Interviewer: A glutamate in a loop between two helices stands out at this site, ringed by hydrogen bonds from an antibody Fv. The target is a phage protein from Lactobacillus johnsonii, possibly one domain of it.

The target sequence: MTEQQKQVLTAIAGFMLSAAYKIDQIETENEEEKSDGVGMIVSGVTQLVERFGLDEDEMTAKAGIAIMLDTVFDNFDTEASNFMDKLRKNLKGEN

The starting Fv, numbered sequentially along each chain: VH: EVQLVESGGDLVKPGGSLKLSCAASGFTFSSYYMSWVRQTPDKRLEWVATITAKRGNTYYPDSVKGRFTISRDNAKNTLYLQMSSLKSEDSAMYYCARVAPFMKTYFDYWGQGTLVTVSA VL: DIVMTQSPSSLTVTAGEKVTMSCTSSQSLDSPYTPFVYLTWYQQKPGQPPKVLIYWNSIRASGVPDRFTGSGSGTDFTLTISSVQAEDLAVYYCQNYHRMKWTFGGGTKLELK

Predicted complex (target, then binder):
Amino acid sequence: MTEQQKQVLTAIAGFMLSAAYKIDQIETENEEEKSDGVGMIVSGVTQLVERFGLDEDEMTAKAGIAIMLDTVFDNFDTEASNFMDKLRKNLKGEN
Amino acid sequence: EVQLVESGGDLVKPGGSLKLSCAASGFTFSSYYMSWVRQTPDKRLEWVATITAKRGNTYYPDSVKGRFTISRDNAKNTLYLQMSSLKSEDSAMYYCARVAPFMKTYFDYWGQGTLVTVSA
Amino acid sequence: DIVMTQSPSSLTVTAGEKVTMSCTSSQSLDSPYTPFVYLTWYQQKPGQPPKVLIYWNSIRASGVPDRFTGSGSGTDFTLTISSVQAEDLAVYYCQNYHRMKWTFGGGTKLELK
């Protein structure tokens, strides 16, 4: 697989991860089924990273950019802050 | 700094009722699923209730279903647990806990707890 | 419902030693669609509430030292402390998550000589 193909697949995996995050924030009467569905998406992203040797840090950075464009930062707690710190470090890598 | 402060623990007789409160600060309370988790005298941990952030949908294990009611007041940043038909096995330290914001798989912050003792 | 069983119930070690403790589930936590499990390890020091150490089996929470490692698959999971420090005196709990249910193990008490 070429570096360009890996970069494209990494971006797609990042968007899938950000979609999983956004779906998880939607409350539903079917939280158990939402939990299963979000878990399946994250599992798919993880398998893509593992099977194709994708850059996990770059994928996380792209997911964070998509999340930031659609959310207010003041809603993040310590765990969200750690996630954002990972993304900021990846952005410094000039992605 | 995230803070969760429980209150309302007391000594009650079997069959009695008690309402616990948890004051939350240092985060946007209305954006988080919140839970009660108890620790019995033998140090075992048990999840007892969860409430969603905005709609207020509630979830309970079979051990407390029908007896406990979790609720929240987002304007006051306060979580509640109404307990009724109390049994001796409900004696525990009751912790207010915040559910992790992504995938909800664990409790990322816990309060100091409030003690409930049920005895004749 | 899935039952989580921890062993040993307690152990005593000398500072600097490697410590391993076990968490076993009554059913496999594996999925045909993911290598990850929703297993969490908590540390509870005397007089304090539990604090998350490891989530999703192997990811350290923020501020958790590298000496803490989570591993395992299927029904058998392990928390390892590579070189125990005095501040690691605590009870350690594993916890599984499945579809809006959180289930804890019975805990392992770590004592220092």
């Amino acid at each position: 697989m070429t570096e360009q193909q890996k970069q494209v697949l990494t971006a797609i995996a990042g968007f899938m991860l950000s979609a999983a995050y956004k779906i998880d924030q939607i409350e539903t009467e079917n939280e158990e089924e939402k939990s299963d569905g979000v878990g399946m998406i994250v599992s798919g992203v993880t398998q893509l990273v593992e099977r194709f040797g994708l850059d996990e840090d770059e994928m996380t950075a792209k997911a964070g950019i998509a999340i930031m464009l659609d959310t207010v930062f003041d809603n993040f707690d310590t765990e969200a802050s750690n996630f954002m710190d990972k993304l900021r470090k990846n952005l410094k890598g000039e992605n | 700094e995230v803070q969760l402060v429980e209150s309302g623990g007391d000594l009650v007789k079997p069959g009695g009722s008690l309402k616990l409160s948890c004051a939350a600060s240092g985060f946007t309370f209305s954006s988080y699923y919140m839970s009660w988790v108890r620790q019995t005298p033998d140090k075992r941990l048990e999840w007892v209730a969860t409430i969603t952030a905005k709609r207020g949908n509630t979830y309970y294990p079979d051990s407390v279903k029908g007896r406990f009611t979790i609720s929240r007041d987002n304007a006051k940043n306060t979580l509640y647990l109404q307990m009724s038909s109390l049994k001796s096995e409900d004696s525990a330290m009751y912790y207010c806990a915040r559910v992790a914001p992504f995938m909800k798989t664990y409790f990322d912050y816990w309060g100091q707890g409030t003690l409930v003792t049920v005895s004749a | 419902d899935i039952v989580m069983t921890q062993s040993p119930s307690s152990l005593t070690v000398t500072a600097g030693e490697k410590v391993t403790m076990s968490c076993t589930s009554s059913q496999s936590l594996d999925s045909p669609y993911t290598p990850f499990v929703y297993l969490t390890w908590y540390q509870q020091k005397p007089g304090q509430p539990p604090k998350v150490l490891i989530y999703w089996n192997s990811i350290r929470a923020s501020g958790v030292p590298d000496r803490f490692t989570g591993s395992g698959s299927g029904t058998d999971f392990t928390l390892t402390i590579s070189s125990v420090q005095a501040e690691d005196l605590a009870v350690y709990y594993c916890q599984n998550y499945h579809r809006m249910k959180w289930t804890f193990g019975g805990g392992t008490k770590l004592e220092l000589k």

What holds them together?

Designer: Every structure and binding effect here is a prediction, not a measurement. That glutamate is the target's Glu27, held by VH CDR-H2. CDR-H3 reaches the target's Asp24 and a hydrophobic patch, while VL lies along a helix. Each round modifies the incumbent, the best design so far.

Interviewer: The first round changes VH threonine 52 to glycine and VL threonine 34 to serine. Thr52 hydrogen-bonds to the target's Glu27 and touches Glu31; Thr34 bonds to its Ser43. Does this undermine the incumbent?

Designer: Yes, predicted binding falls sharply, and no reliable pose emerges. Both mutations remove side-chain bulk, which may cost packing, but their effects can't be separated.

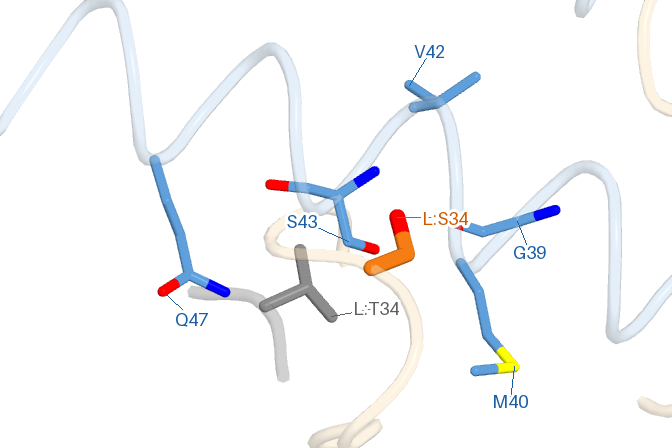
VL threonine 34 to serine near the target's Ser43, with the old side chain gray, the new orange and target residues blue. These views use one predicted model apiece and draw its polar contacts as dashes; the text counts only contacts that most of the models share.

Interviewer: Estimate the effect of VL phenylalanine 36 to tyrosine, where the ring rests on the target's Thr46.

Designer: It likely improves binding, and becomes the incumbent. The ring stays on Thr46 as the pose shifts. VL Tyr33 gains the target's Asp36 and Met40, though VL Thr34 stops packing against Ser43. A hydroxyl may suit this polar stretch, but it shows no hydrogen bond here.

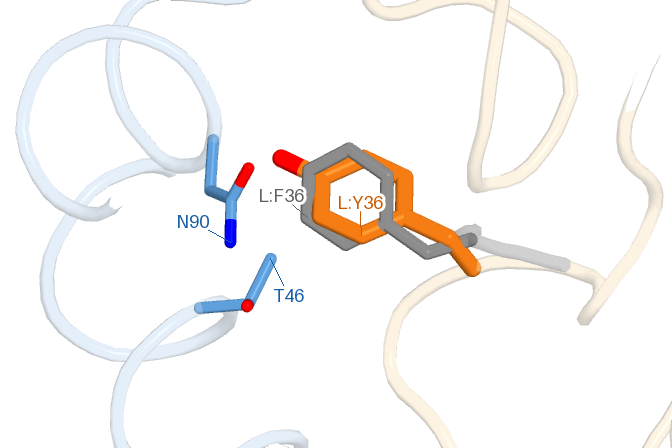
VL phenylalanine 36 to tyrosine, with the target's Thr46 and Asn90.

Interviewer: VL Ile59 has no steady target contact. Does isoleucine 59 to leucine improve complementarity?

Designer: No, predicted binding worsens. Leucine meets the target's Lys62 in a shifted pose, and VH gains contacts too, so the contacts don't explain the decline.

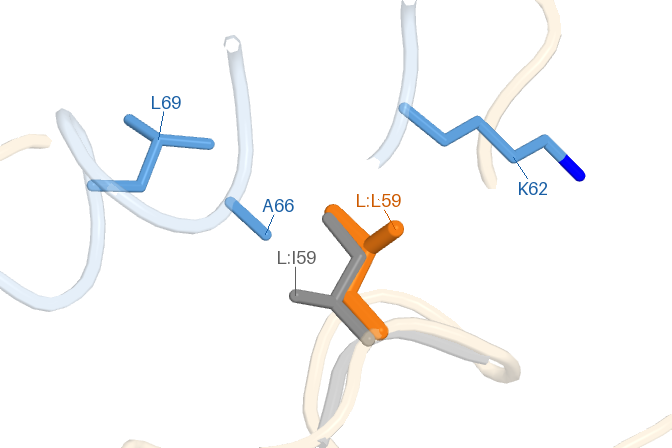
VL isoleucine 59 to leucine, with the target's Lys62, Ala66 and Leu69.

Interviewer: VH Asn57 bonds to the target's Thr28 backbone. VH Met103 touches its Val42 and bonds through the backbone to Asp24. Do asparagine 57 to arginine and methionine 103 to phenylalanine undermine the incumbent?

Designer: Yes, heavily, in the prediction. Arg57 lies against the target's Glu29, and Phe103 adds Val38 and Gly39. But VH Tyr33 loses its bond to the target's Lys34, and VH Arg55 its salt bridge to Glu29. The bulkier pair may push VH out of position.

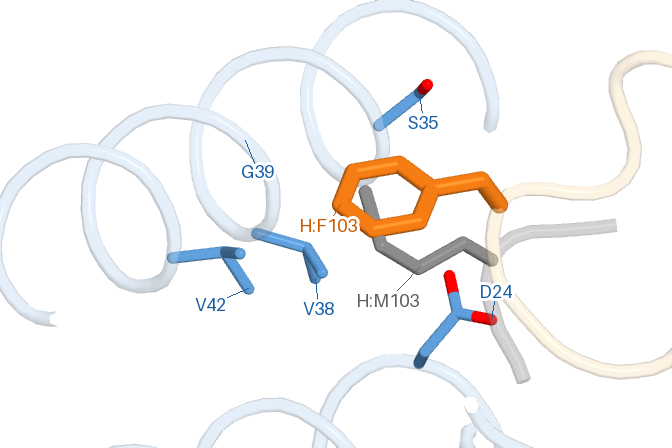
VH methionine 103 to phenylalanine, with the target's Asp24, Val38, Gly39 and Val42.

Interviewer: VL Arg99 touches the target's Glu32 and forms a salt bridge with Asp36. What do you expect from arginine 99 to lysine?

Designer: It likely impairs binding. Lysine keeps Glu32 but loses Asp36, and CDR-H2 sheds contacts as the pose moves. Charge alone seems insufficient; arginine's longer reach and forked tip probably suit these carboxylates better.

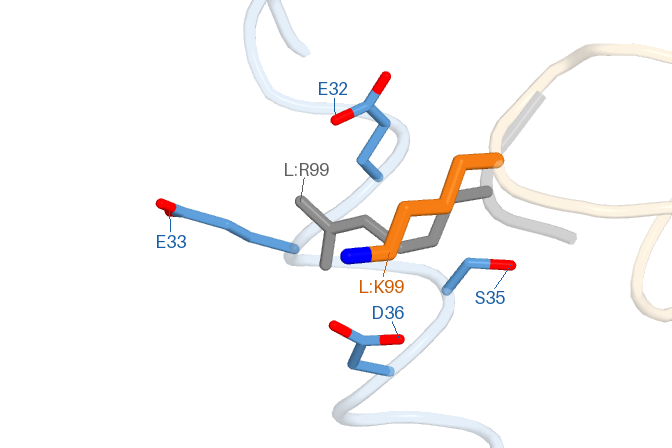
VL arginine 99 to lysine, with the target's Glu32, Glu33 and Asp36.

Interviewer: VH Tyr33 touches the target's Glu27 and bonds to Glu31 and Lys34. VH Arg55 holds Glu27 and pairs with Glu29. Do tyrosine 33 to arginine and arginine 55 to asparagine improve the fit?

Designer: No, predicted binding is far worse, with no dependable pose. Arg33 might be repelled by the target's Lys34, and Asn55 cannot form a salt bridge. Either could be responsible.

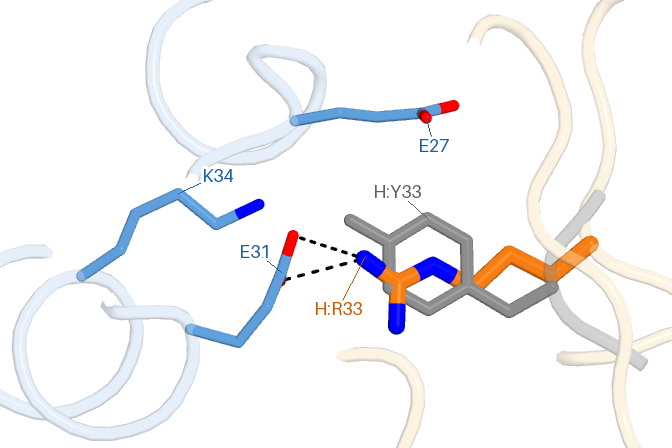
VH tyrosine 33 to arginine, with the target's Glu27, Glu31 and Lys34.

Interviewer: Now VH threonine 52 to leucine, with VL serine 58 to arginine. Thr52 contacts the target's Glu27 and Glu31, while Ser58 has no steady partner. Does the incumbent suffer?

Designer: No, the pair is predicted to build on it, and both carry forward. Leu52 gives up the hydrogen bond but packs against both glutamates, plausibly along their carbon stems. Arg58 finds no steady partner, though its charge could suit an acidic target. In the shifted pose, the backbones of VL Pro32 and Tyr33 bond to the target's Gln47 and Ser43, respectively. Neither mutation earns the credit alone.

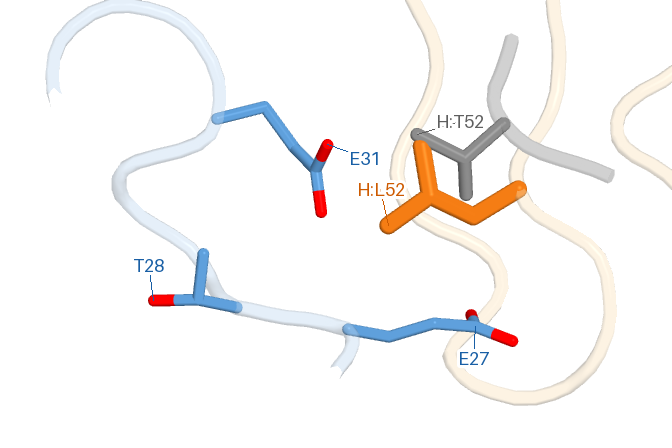
VH threonine 52 to leucine, with the target's Glu27, Thr28 and Glu31.

Interviewer: Estimate VH methionine 103 to serine, at the residue touching the target's Asp24 and Val42.

Designer: It likely impairs binding severely, and no trustworthy pose remains. Serine still has a backbone to offer Asp24, so the probable loss is methionine's long, nonpolar cover over Val42.

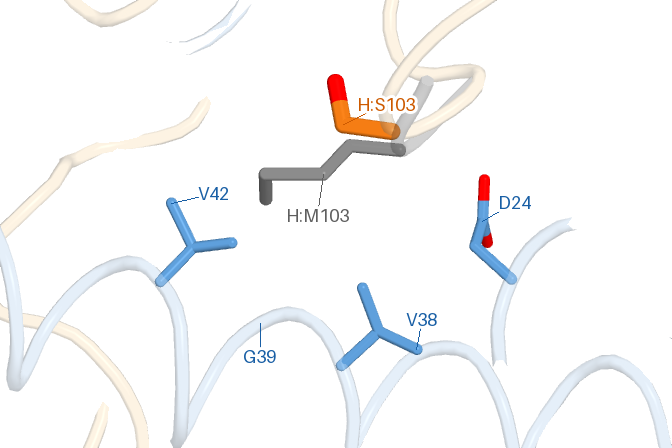
VH methionine 103 to serine, with the target's Asp24, Val38 and Val42.

Interviewer: VH Phe102 nestles among the target's Leu17, Ala20, Tyr21, Asp24 and Val42. VL Tyr38 grazes its Ser35 and Gly39. Do phenylalanine 102 to tyrosine and tyrosine 38 to leucine improve complementarity?

Designer: No, modelled binding worsens. Tyr102 retains only Tyr21, Leu38 has no steady contact, and both CDR-L1 backbone bonds go. A hydroxyl may sit poorly in that mostly hydrophobic patch, though Leu38 could share the blame.

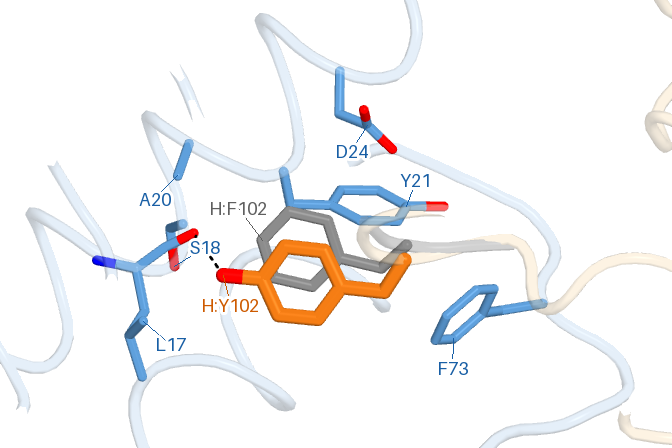
VH phenylalanine 102 to tyrosine, with the target's Leu17, Ala20 and Tyr21.

Interviewer: VL Tyr33 lies on the target's Met40, with its backbone bonded to Ser43. Does tyrosine 33 to asparagine undermine the incumbent?

Designer: No, it keeps pace in the prediction, without displacing it. Asn33 has no steady contact, while VL Tyr36 picks up the target's Thr46 and VH Lys104 packs against Asp24. Those gains may compensate.

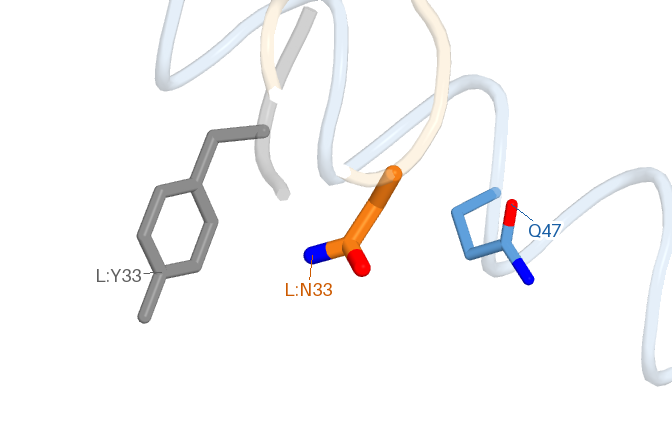
VL tyrosine 33 to asparagine, with the target's Gln47.

Interviewer: VH Asn57 now only brushes the target's Thr28 and Glu29, and VL Thr34 touches its Gly39 and Ser43. What is your estimate for asparagine 57 to lysine with threonine 34 to proline?

Designer: They likely maintain binding, so the incumbent stays. Lys57 bonds to the target's Glu29 backbone, while Pro34 and its neighbors lose contacts. The changes could cancel, or both could matter little.

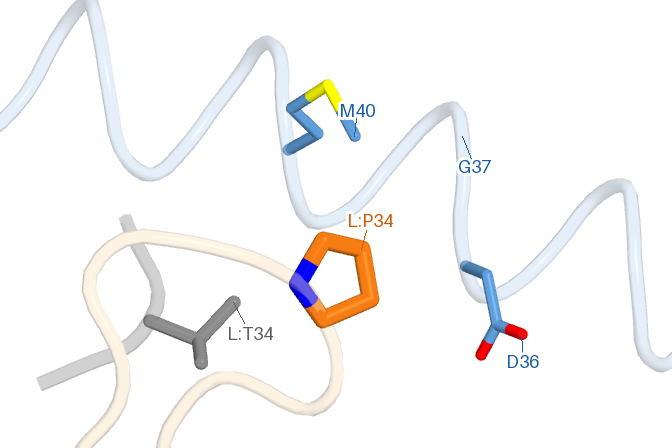
VL threonine 34 to proline, with the target's Asp36, Gly37 and Met40.

Interviewer: Take VH phenylalanine 102 to tyrosine, in the hydrophobic patch, with VL isoleucine 59 to phenylalanine, where there is no steady contact. Is the fit better?

Designer: No, computed binding worsens. Tyr102 again keeps only the target's Tyr21, and Phe59 reaches its Glu56. The repeated loss of packing casts suspicion on the hydroxyl without isolating it.

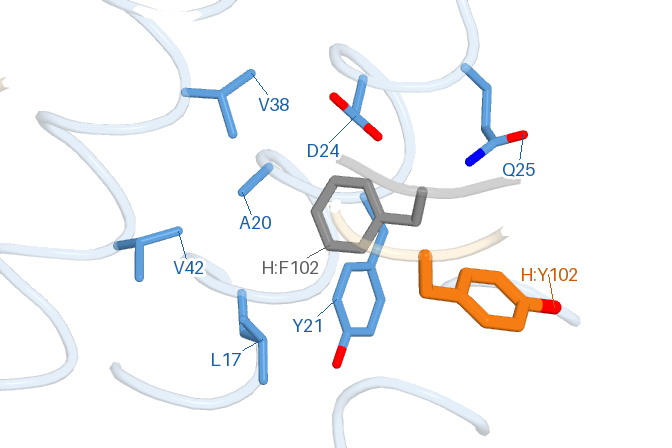
VH phenylalanine 102 to tyrosine, with the target's Tyr21, Asp24 and Val42.

Interviewer: Does VL isoleucine 59 to phenylalanine alone, at that noncontacting position, undermine the incumbent?

Designer: Yes, it is predicted to. Phe59 touches the target's Asn90 as the pose shifts, while VL Pro32 loses its bond to Gln47 and VL Tyr36 its bond to Glu50. Both replacements here reach outlying residues, perhaps drawing the Fv from a better position. This mutation could also account for the previous round's decline.

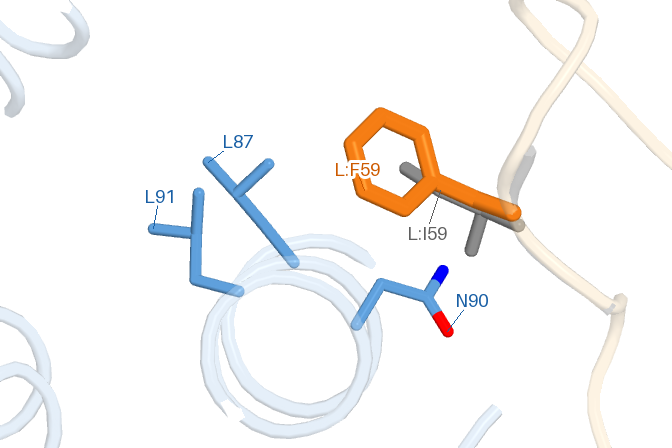
VL isoleucine 59 to phenylalanine, with the target's Leu87, Asn90 and Leu91.

Interviewer: VL Tyr97 packs against and hydrogen-bonds to the target's Ser35. Estimate tyrosine 97 to glycine.

Designer: It likely maintains binding, leaving the incumbent in place. Glycine hardly reaches Ser35, but the VL Arg99 backbone now bonds to it, possibly standing in for the tyrosine.

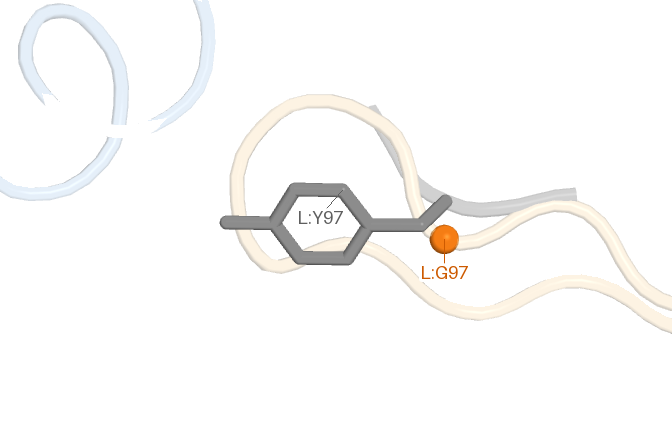
VL tyrosine 97 to glycine, with no target residue near enough to draw.

Interviewer: VH Lys104 forms a salt bridge and a hydrogen bond with the target's Asp24, close to its like-charged Lys34. Does lysine 104 to proline, with VH phenylalanine 102 to tyrosine in the hydrophobic patch, improve complementarity?

Designer: No, predicted binding drops steeply, with no credible pose. Proline removes the charge and constrains the backbone, which could disrupt CDR-H3, although Tyr102 may contribute.

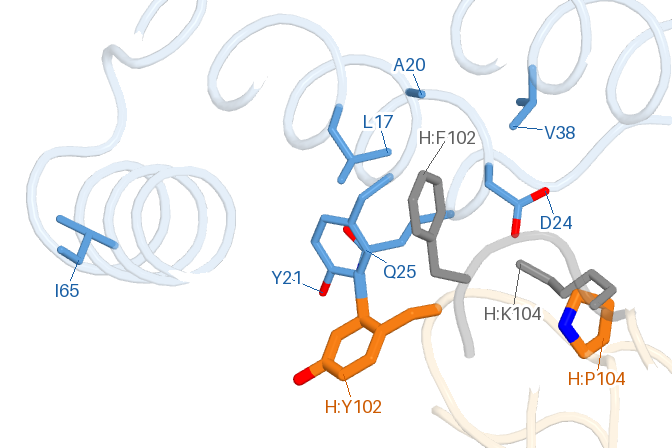
VH phenylalanine 102 to tyrosine and lysine 104 to proline, with the target's Tyr21 and Asp24.

Interviewer: Does VL threonine 34 to proline alone, where threonine meets the target's Gly39 and Ser43, weaken the incumbent?

Designer: No, it is expected to keep pace, and isn't adopted. Pro34 has no steady contact and the neighboring backbone bonds vanish, while VL Tyr36 gains the target's Thr46. This part of CDR-L1 appears adaptable.

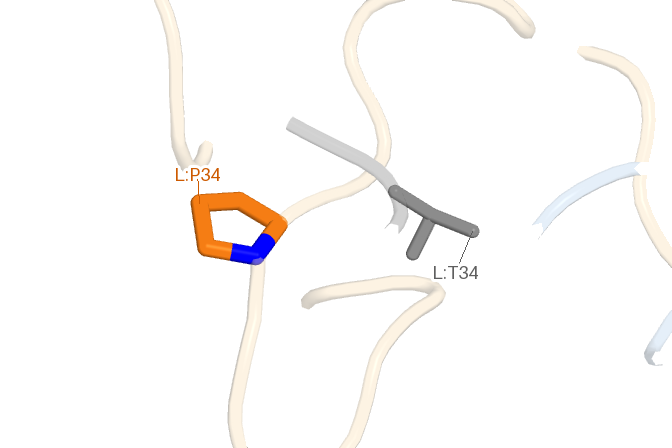
VL threonine 34 to proline, with no target residue in drawing range.

Interviewer: Estimate VH tyrosine 33 to isoleucine, at the residue spanning the target's Glu27, Glu31 and Lys34.

Designer: It likely impairs binding. Isoleucine only skims Glu27 and cannot make the hydroxyl's bonds. VH Lys104 gains a salt bridge to the target's Glu31 but loses its hydrogen bond to the Asp24 backbone. Tyrosine probably works by combining a flat packing surface with a hydrogen-bonding tip.

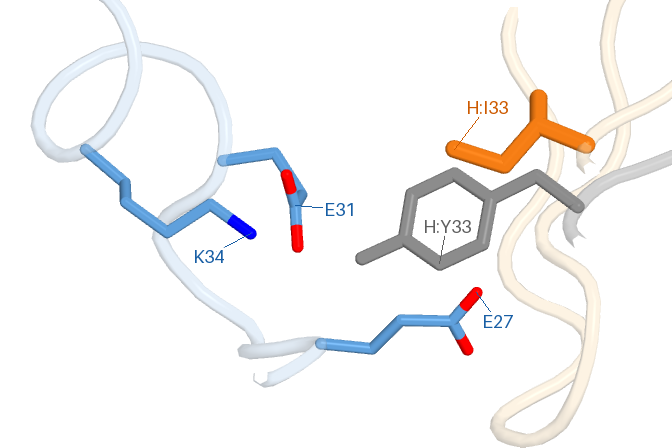
VH tyrosine 33 to isoleucine, with the target's Glu27, Glu31 and Lys34.

Interviewer: VH Met103 and VL Trp56 both rest on the target's Val42. Do methionine 103 to arginine and tryptophan 56 to methionine improve the fit?

Designer: No, predicted binding worsens. Arg103 preserves the Asp24 and Val42 contacts, but Met56 scarcely reaches Val42, and both CDR-L1 backbone bonds go. Thinner cover over the valine, or a charge beside it, could be the cause.

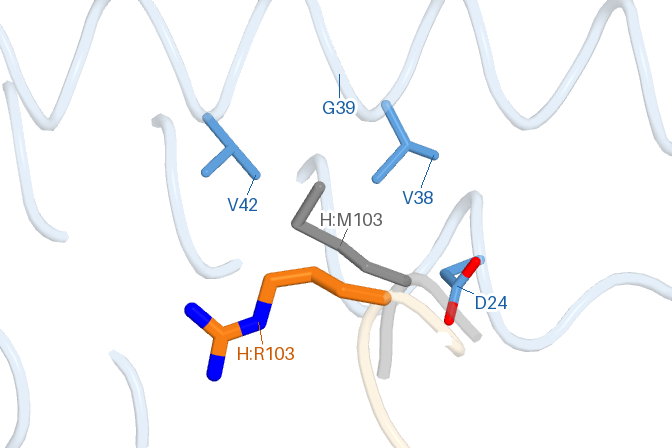
VH methionine 103 to arginine, with the target's Asp24, Val38 and Val42.

Interviewer: Which design comes out best overall?

Designer: The one carrying VL phenylalanine 36 to tyrosine, VH threonine 52 to leucine and VL serine 58 to arginine. It is predicted to bind far better than the start, with moderate confidence in the interface.

Its sequence: VH: EVQLVESGGDLVKPGGSLKLSCAASGFTFSSYYMSWVRQTPDKRLEWVATILAKRGNTYYPDSVKGRFTISRDNAKNTLYLQMSSLKSEDSAMYYCARVAPFMKTYFDYWGQGTLVTVSA VL: DIVMTQSPSSLTVTAGEKVTMSCTSSQSLDSPYTPYVYLTWYQQKPGQPPKVLIYWNRIRASGVPDRFTGSGSGTDFTLTISSVQAEDLAVYYCQNYHRMKWTFGGGTKLELK

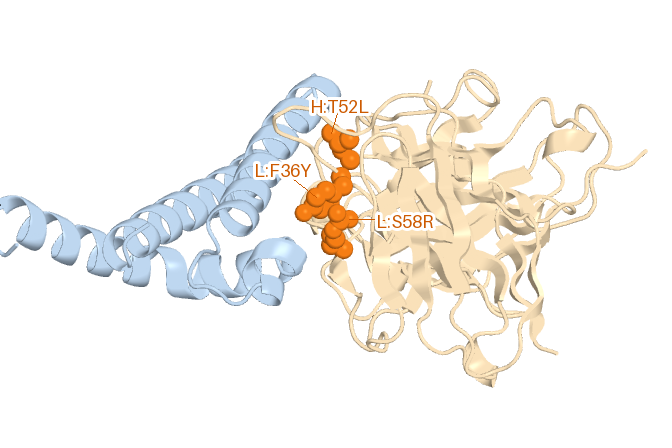
The whole final complex, with the target pale blue, the binder pale orange and the changed side chains as orange spheres.

Interviewer: What does this target want from a binder?

Designer: The predictions favor nonpolar cover for its Leu17, Ala20 and Val42, supplied by VH Phe102, VH Met103 and VL Trp56, though only Met103 is tested alone. Its acidic residues suit well-placed positive charges: VH Lys104 at Asp24, and arginine at VL 99 for Glu33 and Asp36. Around its Glu27 and Glu31, they favor VH Tyr33, CDR-H2 backbone bonds and probably leucine's packing at VH 52. Tyrosine is preferred at VL 36, where it finally bonds to the target's Glu50.

VL 33, 34 and 97 each tolerate a substitution. The predictions discourage shrinking VH 103, removing the tyrosine at VH 33, swapping VL Arg99 for lysine, replacing VL Ile59 and, less certainly, adding a hydroxyl at VH 102.